# Tuning an antibody Fv against an acidic site on a DUF6881 protein

How do you cover exposed hydrophobic side chains when they are interspersed with carboxylates, which are costly to strip of water? That is the problem posed by this site on a DUF6881 domain-containing protein from Enterobacterales. All structures and binding outcomes here are computed rather than measured.

Target sequence: MKYIKVHWDHLFDDEPTELYSEIDDSRYEVRKVEVFSTGELIFSDQSTPKDISTLGELPIPSLNEINKDSQFKAIYIDADEFENVWIKAIKK

Starting Fv: VH: QVQLVQSGAEVKKPGASVKVSCKAFGYSITMDFMHWVRQAPGQGLEWVGWIFAILGETNYAQKFQGRVTMTRDTSISTAYMELSRLRSDDTAVYYCARQSYTRLYLDIWGQGTMVTVSS VL: DIQMTQSPSSVSASVGDRVTIACRASESVYSLFNWYQQRPGKAPQLLIYAASILHSGVPSRFSGSGSGTDFTLTINSLQPEDFATYYCQQLFDQRSTFGGGTKLEIK

Here is the predicted structure of the unmutated complex.
């Protein structure tokens, strides 16, 4: 498993400003946390009903591709950083 | 303010091609599925396909396979739809409509582009 | 592809009326189902997503219900601006489809 953090600089009211993804070897998201400017956390995993899941339907692009757009800053993170955000999201 | 602005009306002859553009203002299309939907005069909405902008992956409705090509240039936040071998029943308003990567709805629509195919 | 059948194709109603519009999918789309409003000469606008959730800014007189194959849009106390054409859409499959539309006309 790999773990990705994406910061998204935008002015939408209803899009996250940070996204945390756990991805499998084929780069499909298996867990995700969306962080909104309000501090709200929305999480999804493979058991989340499809109509409310925020898991992407396509493999996550390379970080180089994501980072070509200056609105995004994508980095790999370790599993501990992801788990800390995940635990925070599921406890709310 | 966020909006999608499409290129102007086109008049084409049968057998020609048309390329419609859809430019985003106020945000980047990089993580969007950009949908294309057409509407013939007096008719309902017909889904043409989508492009996932960052990867360039596409999915087209069966009836348009082989005649439609969707592309994009993320550096200028613009999506394109090209329809070839036009015939009179391709006369319609063509809309672009945005789906965020993490959402399952079309929340921002372009104003539409009228394409008229007549001999 | 999943067929979406709307009924009625048109309805005539008065301001203040309650109207219900139906949409039926040829196979289960779960709740991956949306409603759009199109006023004459305008692009469609998202009204309801996930079968029942109102999009930001949509008046509370609109409501959606259903899951699986059978869905309804209800408009309570019609206003003059509600006279438009309404379309259902499934986004369950990667290839989306729309219903044929329901035109709501002033009586």
């Amino acid at each position: 498993m790999k773990y990705i953090k994406v910061h998204w600089d935008h002015l939408f009211d209803d899009e996250p400003t940070e996204l945390y993804s756990e991805i499998d070897d084929s780069r499909y998201e298996v867990r995700k946390v969306e962080v909104f400017s309000t501090g709200e956390l929305i999480f999804s995993d493979q058991s989340t009903p499809k109509d409310i899941s925020t898991l992407g339907e396509l493999p996550i692009p390379s970080l180089n591709e994501i980072n070509k757009d200056s609105q995004f800053k994508a980095i790999y993170i370790d599993a501990d950083e992801f788990e800390n955000v995940w635990i925070k999201a599921i406890k709310k | 303010q966020v909006q999608l602005v499409q290129s102007g009306a086109e008049v084409k002859k049968p057998g020609a091609s048309v390329k419609v553009s859809c430019k985003a203002f106020g945000y980047s299309i990089t993580m969007d599925f950009m949908h294309w939907v057409r509407q013939a005069p007096g008719q309902g909405l017909e889904w043409v396909g989508w492009i996932f902008a960052i990867l360039g992956e596409t999915n087209y409705a069966q009836k348009f396979q082989g005649r439609v090509t969707m592309t994009r240039d993320t550096s200028i936040s613009t999506a394109y739809m090209e329809l070839s071998r036009l015939r009179s029943d391709d006369t319609a308003v063509y809309y672009c409509a945005r789906q965020s990567y993490t959402r399952l709805y079309l929340d921002i629509w372009g104003q539409g582009t009228m394409v008229t195919v007549s001999s | 592809d999943i067929q979406m059948t709307q009924s009625p194709s048109s309805v005539s109603a008065s301001v203040g009326d309650r109207v219900t519009i139906a949409c039926r999918a040829s196979e289960s789309v779960y709740s991956l189902f949306n409603w759009y409003q199109q006023r004459p000469g305008k692009a469609p606008q998202l009204l309801i997503y996930a079968a029942s959730i109102l999009h930001s800014g949509v008046p509370s007189r609109f409501s959606g219900s259903g899951s699986g194959t059978d869905f309804t849009l209800t408009i309570n106390s019609l206003q003059p601006e509600d006279f438009a054409t309404y379309y259902c859409q499934q986004l369950f499959d990667q290839r989306s489809t729309f219903g044929g539309g329901t035109k709501l006309e002033i009586k």

HC and LC mark the binder's heavy and light chains, each numbered sequentially. Every step is compared with the baseline, the best design up to that point.

## Step 1: HC R103V

HC R103V is expected to reduce affinity. In CDR-H3, HC Arg103 forms a salt bridge with target Glu34. Valine cannot supply that charge, which may be why the variant has no reliable docking geometry.

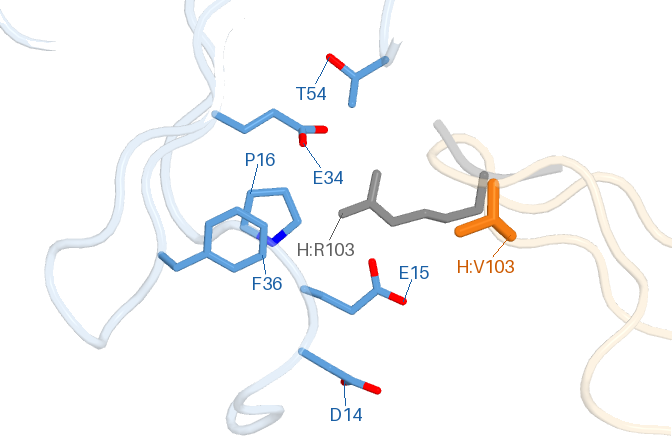
HC R103V near target Glu15 and Glu34, with the old side chain gray, the new one orange and target residues blue. Each close-up shows one of several predicted models, with close polar atoms joined by dashes; the text goes by what most predictions agree on, which may be fewer bonds.

## Step 2: LC Q94L

LC Q94L is predicted to boost binding and joins the baseline. The CDR-L3 glutamine only grazes target Glu57, whereas leucine rests against it, plausibly using the nonpolar stretch of the glutamate. HC Tyr101 also gains a hydrogen bond to the backbone of target Leu58.

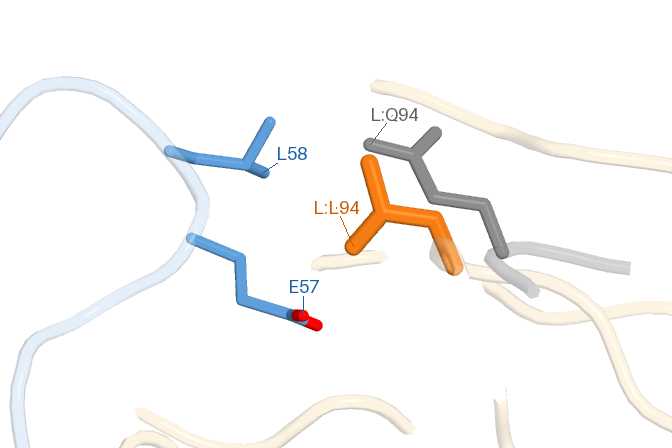
LC Q94L beside target Glu57 and Leu58.

## Step 3: HC Y105R

With HC Y105R, predicted binding is about the same, so tyrosine stays. This CDR-H3 tyrosine has no persistent target contact, while arginine pairs with target Asp14. That gain and a few others may be offset by losses: HC Tyr101 lets go of target Gly56 and Leu58, and HC Ser28 of target Gln71.

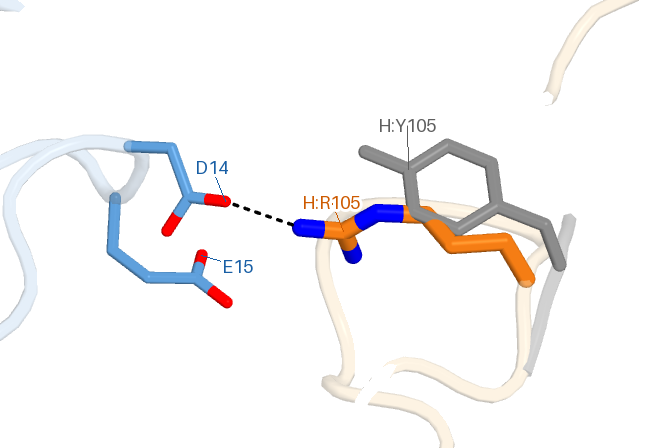
HC Y105R with target Asp14 and Glu15.

## Step 4: LC A50R

LC A50R is predicted to be very harmful. The CDR-L2 alanine just brushes target Asp51, and with arginine the complex cannot be modelled with confidence. A nearby acid is probably little use if the long side chain has no room.

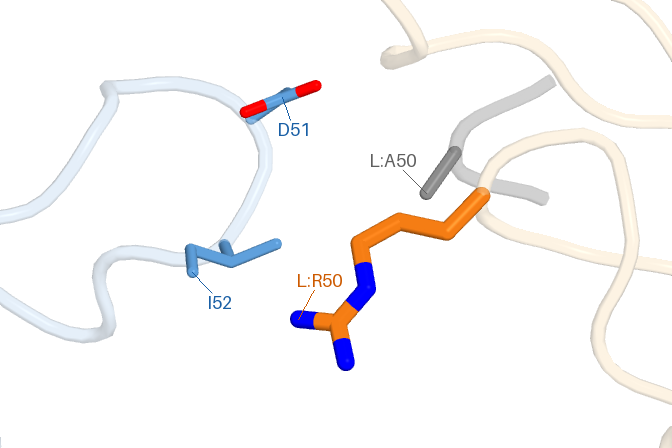
LC A50R next to target Asp51 and Ile52.

## Step 5: HC I54R

Predicted binding is far weaker with HC I54R. The CDR-H2 isoleucine nestles against target Pro61 and the helical Glu65 and Ile66. Arginine gives no dependable binding mode, suggesting that compact nonpolar packing matters more here than a possible charge pair.

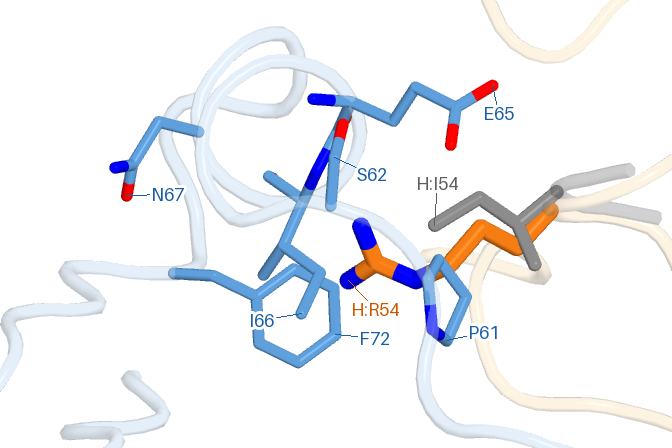
HC I54R laid onto the earlier design's pose, near target Pro61, Glu65 and Ile66.

## Step 6: HC T30S

HC T30S is expected to enhance affinity and is carried forward. In CDR-H1, serine keeps threonine's hydrogen bond and packing with target Asp69 but gives up contact with target Phe72. The hydroxyl seems to be the useful part, though the contacts do not explain why dropping the methyl helps.

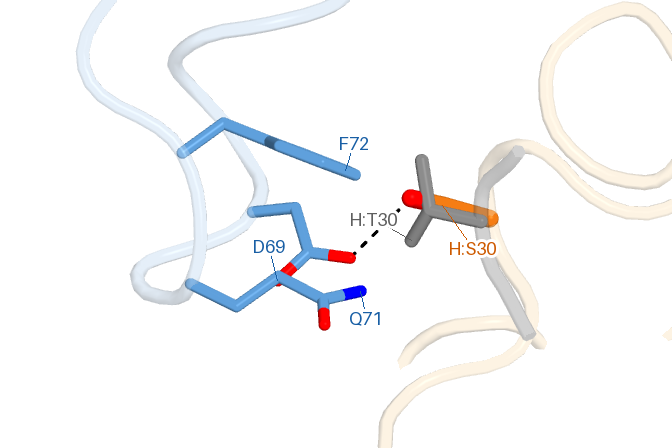
HC T30S among target Asp69, Gln71 and Phe72.

## Step 7: HC Y27R

HC Y27R is predicted to diminish binding sharply. The CDR-H1 tyrosine lies against target Phe12, and the arginine variant cannot be placed reliably. Despite the acids nearby, this position appears to prefer an aromatic ring.

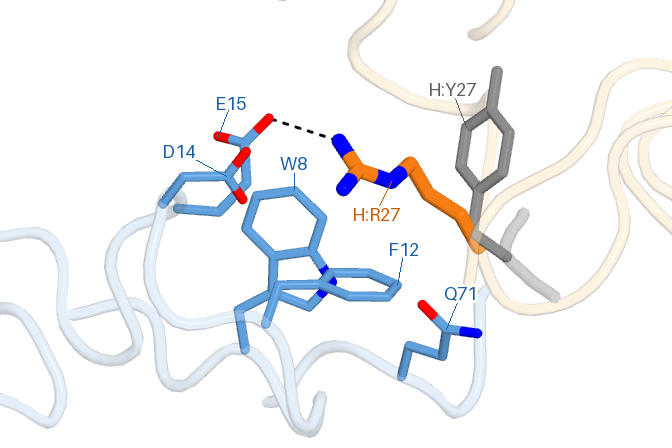
HC Y27R near target Phe12, Asp14 and Glu15.

## Step 8: LC L32Q

LC L32Q makes predicted binding weaker. Both side chains at this CDR-L1 position contact target Lys50 and Asp51, and glutamine adds a hydrogen bond to the Lys50 backbone. That bond may not repay the cost of desolvating an amide, and leucine stays.

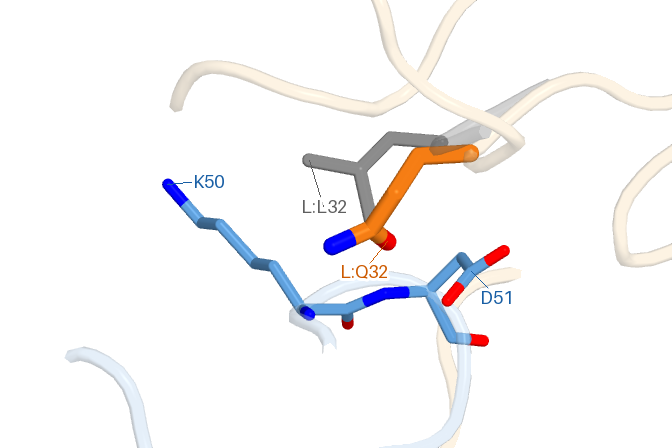
LC L32Q alongside target Lys50 and Asp51.

## Step 9: HC S100T

HC S100T is expected to reduce affinity greatly. The CDR-H3 serine hydrogen-bonds to target Glu15. Threonine also has a hydroxyl, yet leaves the docking uncertain, perhaps because its methyl crowds the site or turns the hydroxyl away.

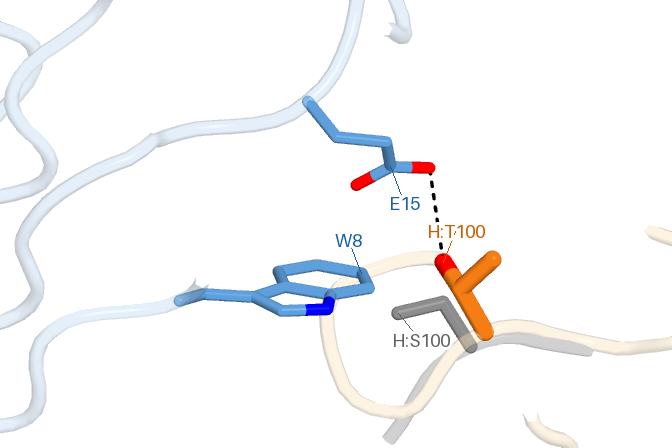
HC S100T with target Trp8 and Glu15.

## Step 10: HC M31V

For HC M31V, predicted binding is much weaker. Methionine reaches from CDR-H1 to target Pro61 and Phe72, while valine yields no trustworthy complex. Both are nonpolar, so length and flexibility are the likely difference.

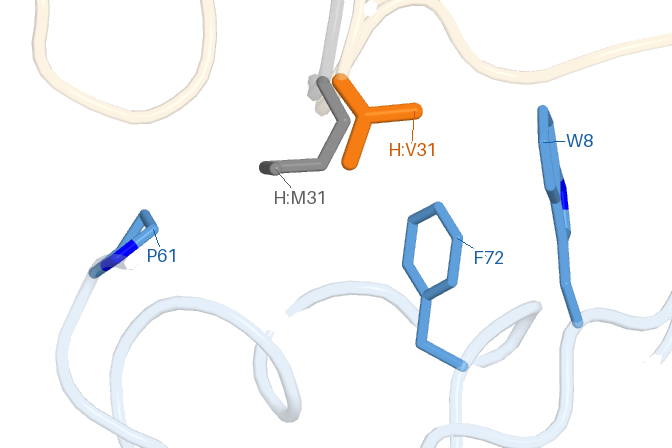
HC M31V near target Trp8, Pro61 and Phe72.

## Step 11: HC L104S

HC L104S is predicted to be harmless but brings no gain, and is not kept. The CDR-H3 leucine leans on target Glu57, which serine hardly reaches, and LC Ala50 loses its contact with target Asp51. Neither contact seems to contribute much.

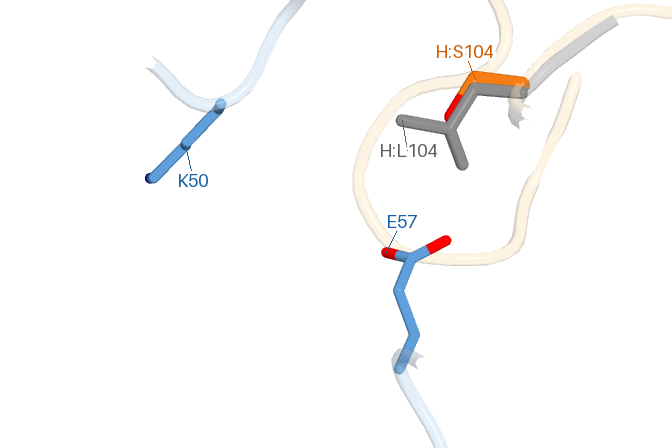
HC L104S beside target Lys50 and Glu57.

## Step 12: LC S31N

LC S31N is predicted to diminish binding severely. The CDR-L1 serine sits against target Asp51 and hydrogen-bonds to it. Asparagine gives no convincing bound arrangement, possibly because its larger amide cannot reproduce that close geometry.

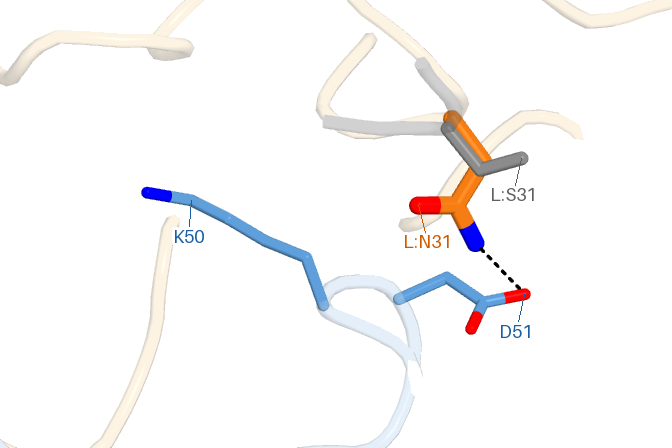
LC S31N next to target Lys50 and Asp51.

## Step 13: HC F33D

HC F33D is expected to reduce affinity steeply. The CDR-H1 phenylalanine covers target Leu58, and with aspartate the Fv has no well-defined placement. The likely cause is trading a hydrophobic contact for negative charge facing an acidic surface.

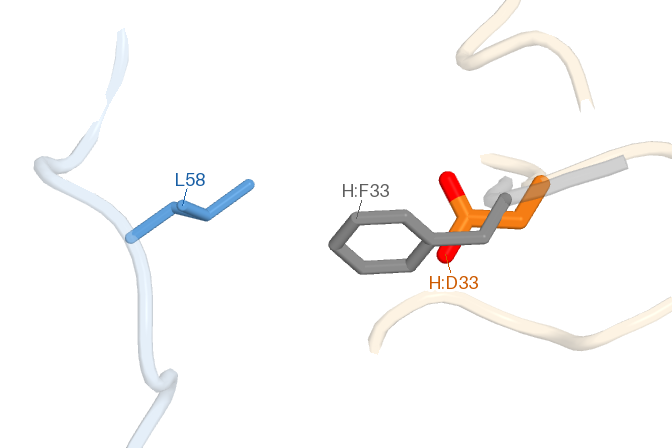
HC F33D with target Leu58.

## Step 14: HC F52I/E57R

Together, the CDR-H2 mutations HC F52I/E57R are predicted to be harmful, and neither is kept. HC Ile52 retains phenylalanine's packing on target Leu58, while HC position 57 swaps a glancing contact with that leucine for one with target Pro59. Other packing is lost, including HC Met31 on target Pro61 and HC Thr102 on target Thr54. The two mutations' effects cannot be separated.

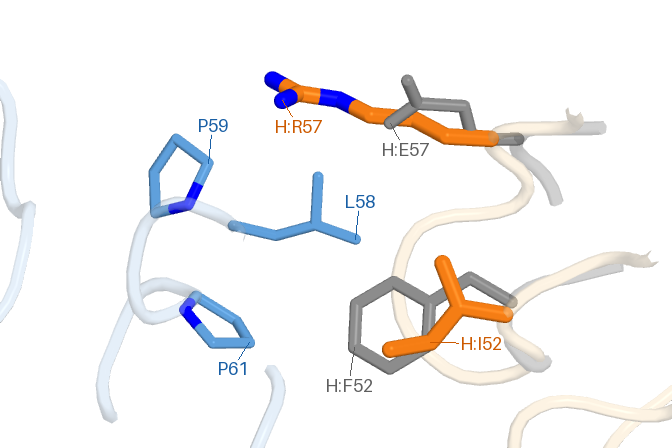
HC F52I/E57R near target Leu58, Pro59 and Pro61.

## Step 15: HC Y101F

Predicted binding is stronger with HC Y101F, which enters the baseline. The CDR-H3 tyrosine touches target Gly56 and hydrogen-bonds to the target Leu58 backbone. Phenylalanine instead settles against target Trp8, Leu19 and Phe72, a hydrophobic cluster on the strands that presumably suits a ring without a hydroxyl.

Neighbouring contacts shift too. HC Thr102 moves its hydrogen bond from target Glu34 to Glu15, and HC Arg103 trades a salt bridge with target Glu15 for a hydrogen bond to the target Asp14 backbone.

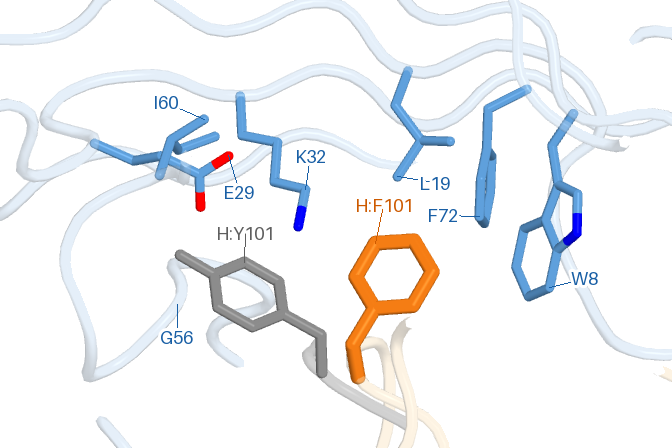
HC Y101F among target Trp8, Leu19, Gly56 and Phe72.

## Step 16: HC Y105R

On this baseline, HC Y105R is predicted to be helpful and is adopted. Tyrosine only skims target Asp14, while arginine forms salt bridges with both target Asp14 and Glu15. This comes despite HC Arg103 losing its backbone hydrogen bond and HC Asp107 approaching target Asp14.

In step 3 the same mutation paired only with Asp14 and was neutral in prediction. HC T30S and Y101F have been added since, and the CDR-H3 rearrangement around the latter is a plausible reason for the difference.

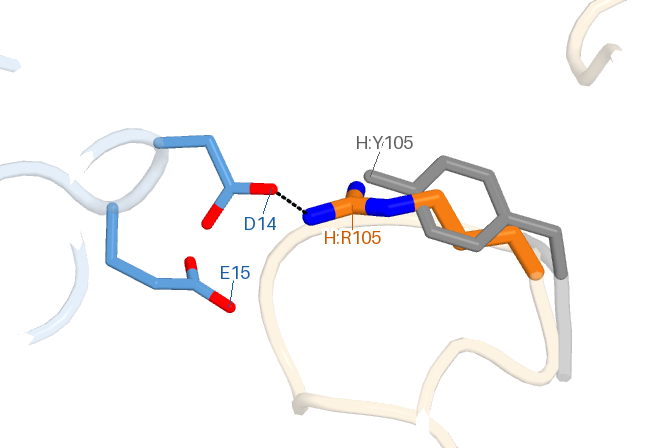
HC Y105R beside target Asp14 and Glu15.

## Step 17: HC Y27W/F52Q

HC Y27W/F52Q is expected to enhance affinity, and both mutations are kept. HC Trp27 maintains the contact with target Phe12, whereas HC Gln52 largely withdraws from target Leu58 and leaves Pro61. LC Ser31 also gains a hydrogen bond to target Asp51. The larger ring may cover Phe12 better, but neither mutation is tested alone, so the credit stays with the pair.

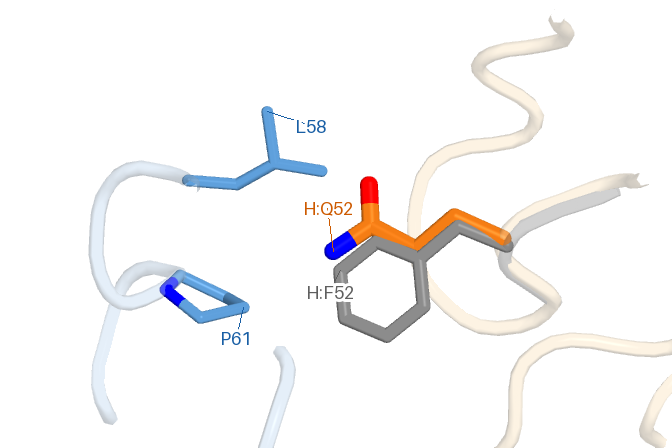
HC F52Q near target Leu58 and Pro61.

## The resulting design

The best design overall comes from step 17 and carries HC Y27W/T30S/F52Q/Y101F/Y105R with LC Q94L. Its predicted binding is far stronger than that of the starting Fv, and its interface is modelled with confidence.

Final Fv: VH: QVQLVQSGAEVKKPGASVKVSCKAFGWSISMDFMHWVRQAPGQGLEWVGWIQAILGETNYAQKFQGRVTMTRDTSISTAYMELSRLRSDDTAVYYCARQSFTRLRLDIWGQGTMVTVSS VL: DIQMTQSPSSVSASVGDRVTIACRASESVYSLFNWYQQRPGKAPQLLIYAASILHSGVPSRFSGSGSGTDFTLTINSLQPEDFATYYCQQLFDLRSTFGGGTKLEIK

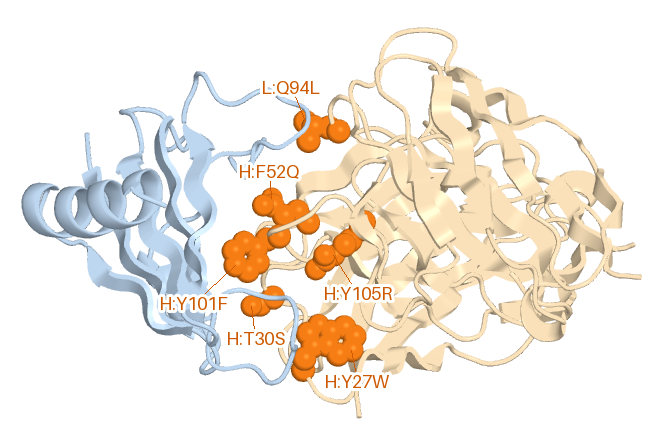
The whole final complex, with the target pale blue, the binder pale orange and side chains that differ from the start as orange spheres.

## What this target wants

The predictions favor well-fitted nonpolar side chains on the hydrophobic patches. That means phenylalanine at HC 101 for target Trp8, Leu19 and Phe72, an aromatic at HC 27 for target Phe12, and HC Phe33 on target Leu58. HC Met31 and Ile54 cover the area around target Pro61, and leucine is preferred to glutamine at LC 32 and 94.

For the acids, they favor arginine where it can form a salt bridge: HC 103 with target Glu34 and, given a suitable loop context, HC 105 with target Asp14 and Glu15. At closer range they favor serine, with HC 30, HC 100 and LC 31 bonding to target Asp69, Glu15 and Asp51, respectively.

They argue against enlarging those serines, shortening HC Met31 to valine or putting an acid at HC 33. They also discourage adding arginine simply because a carboxylate is near: at HC 27, HC 54 and LC 50, it makes predicted binding far weaker.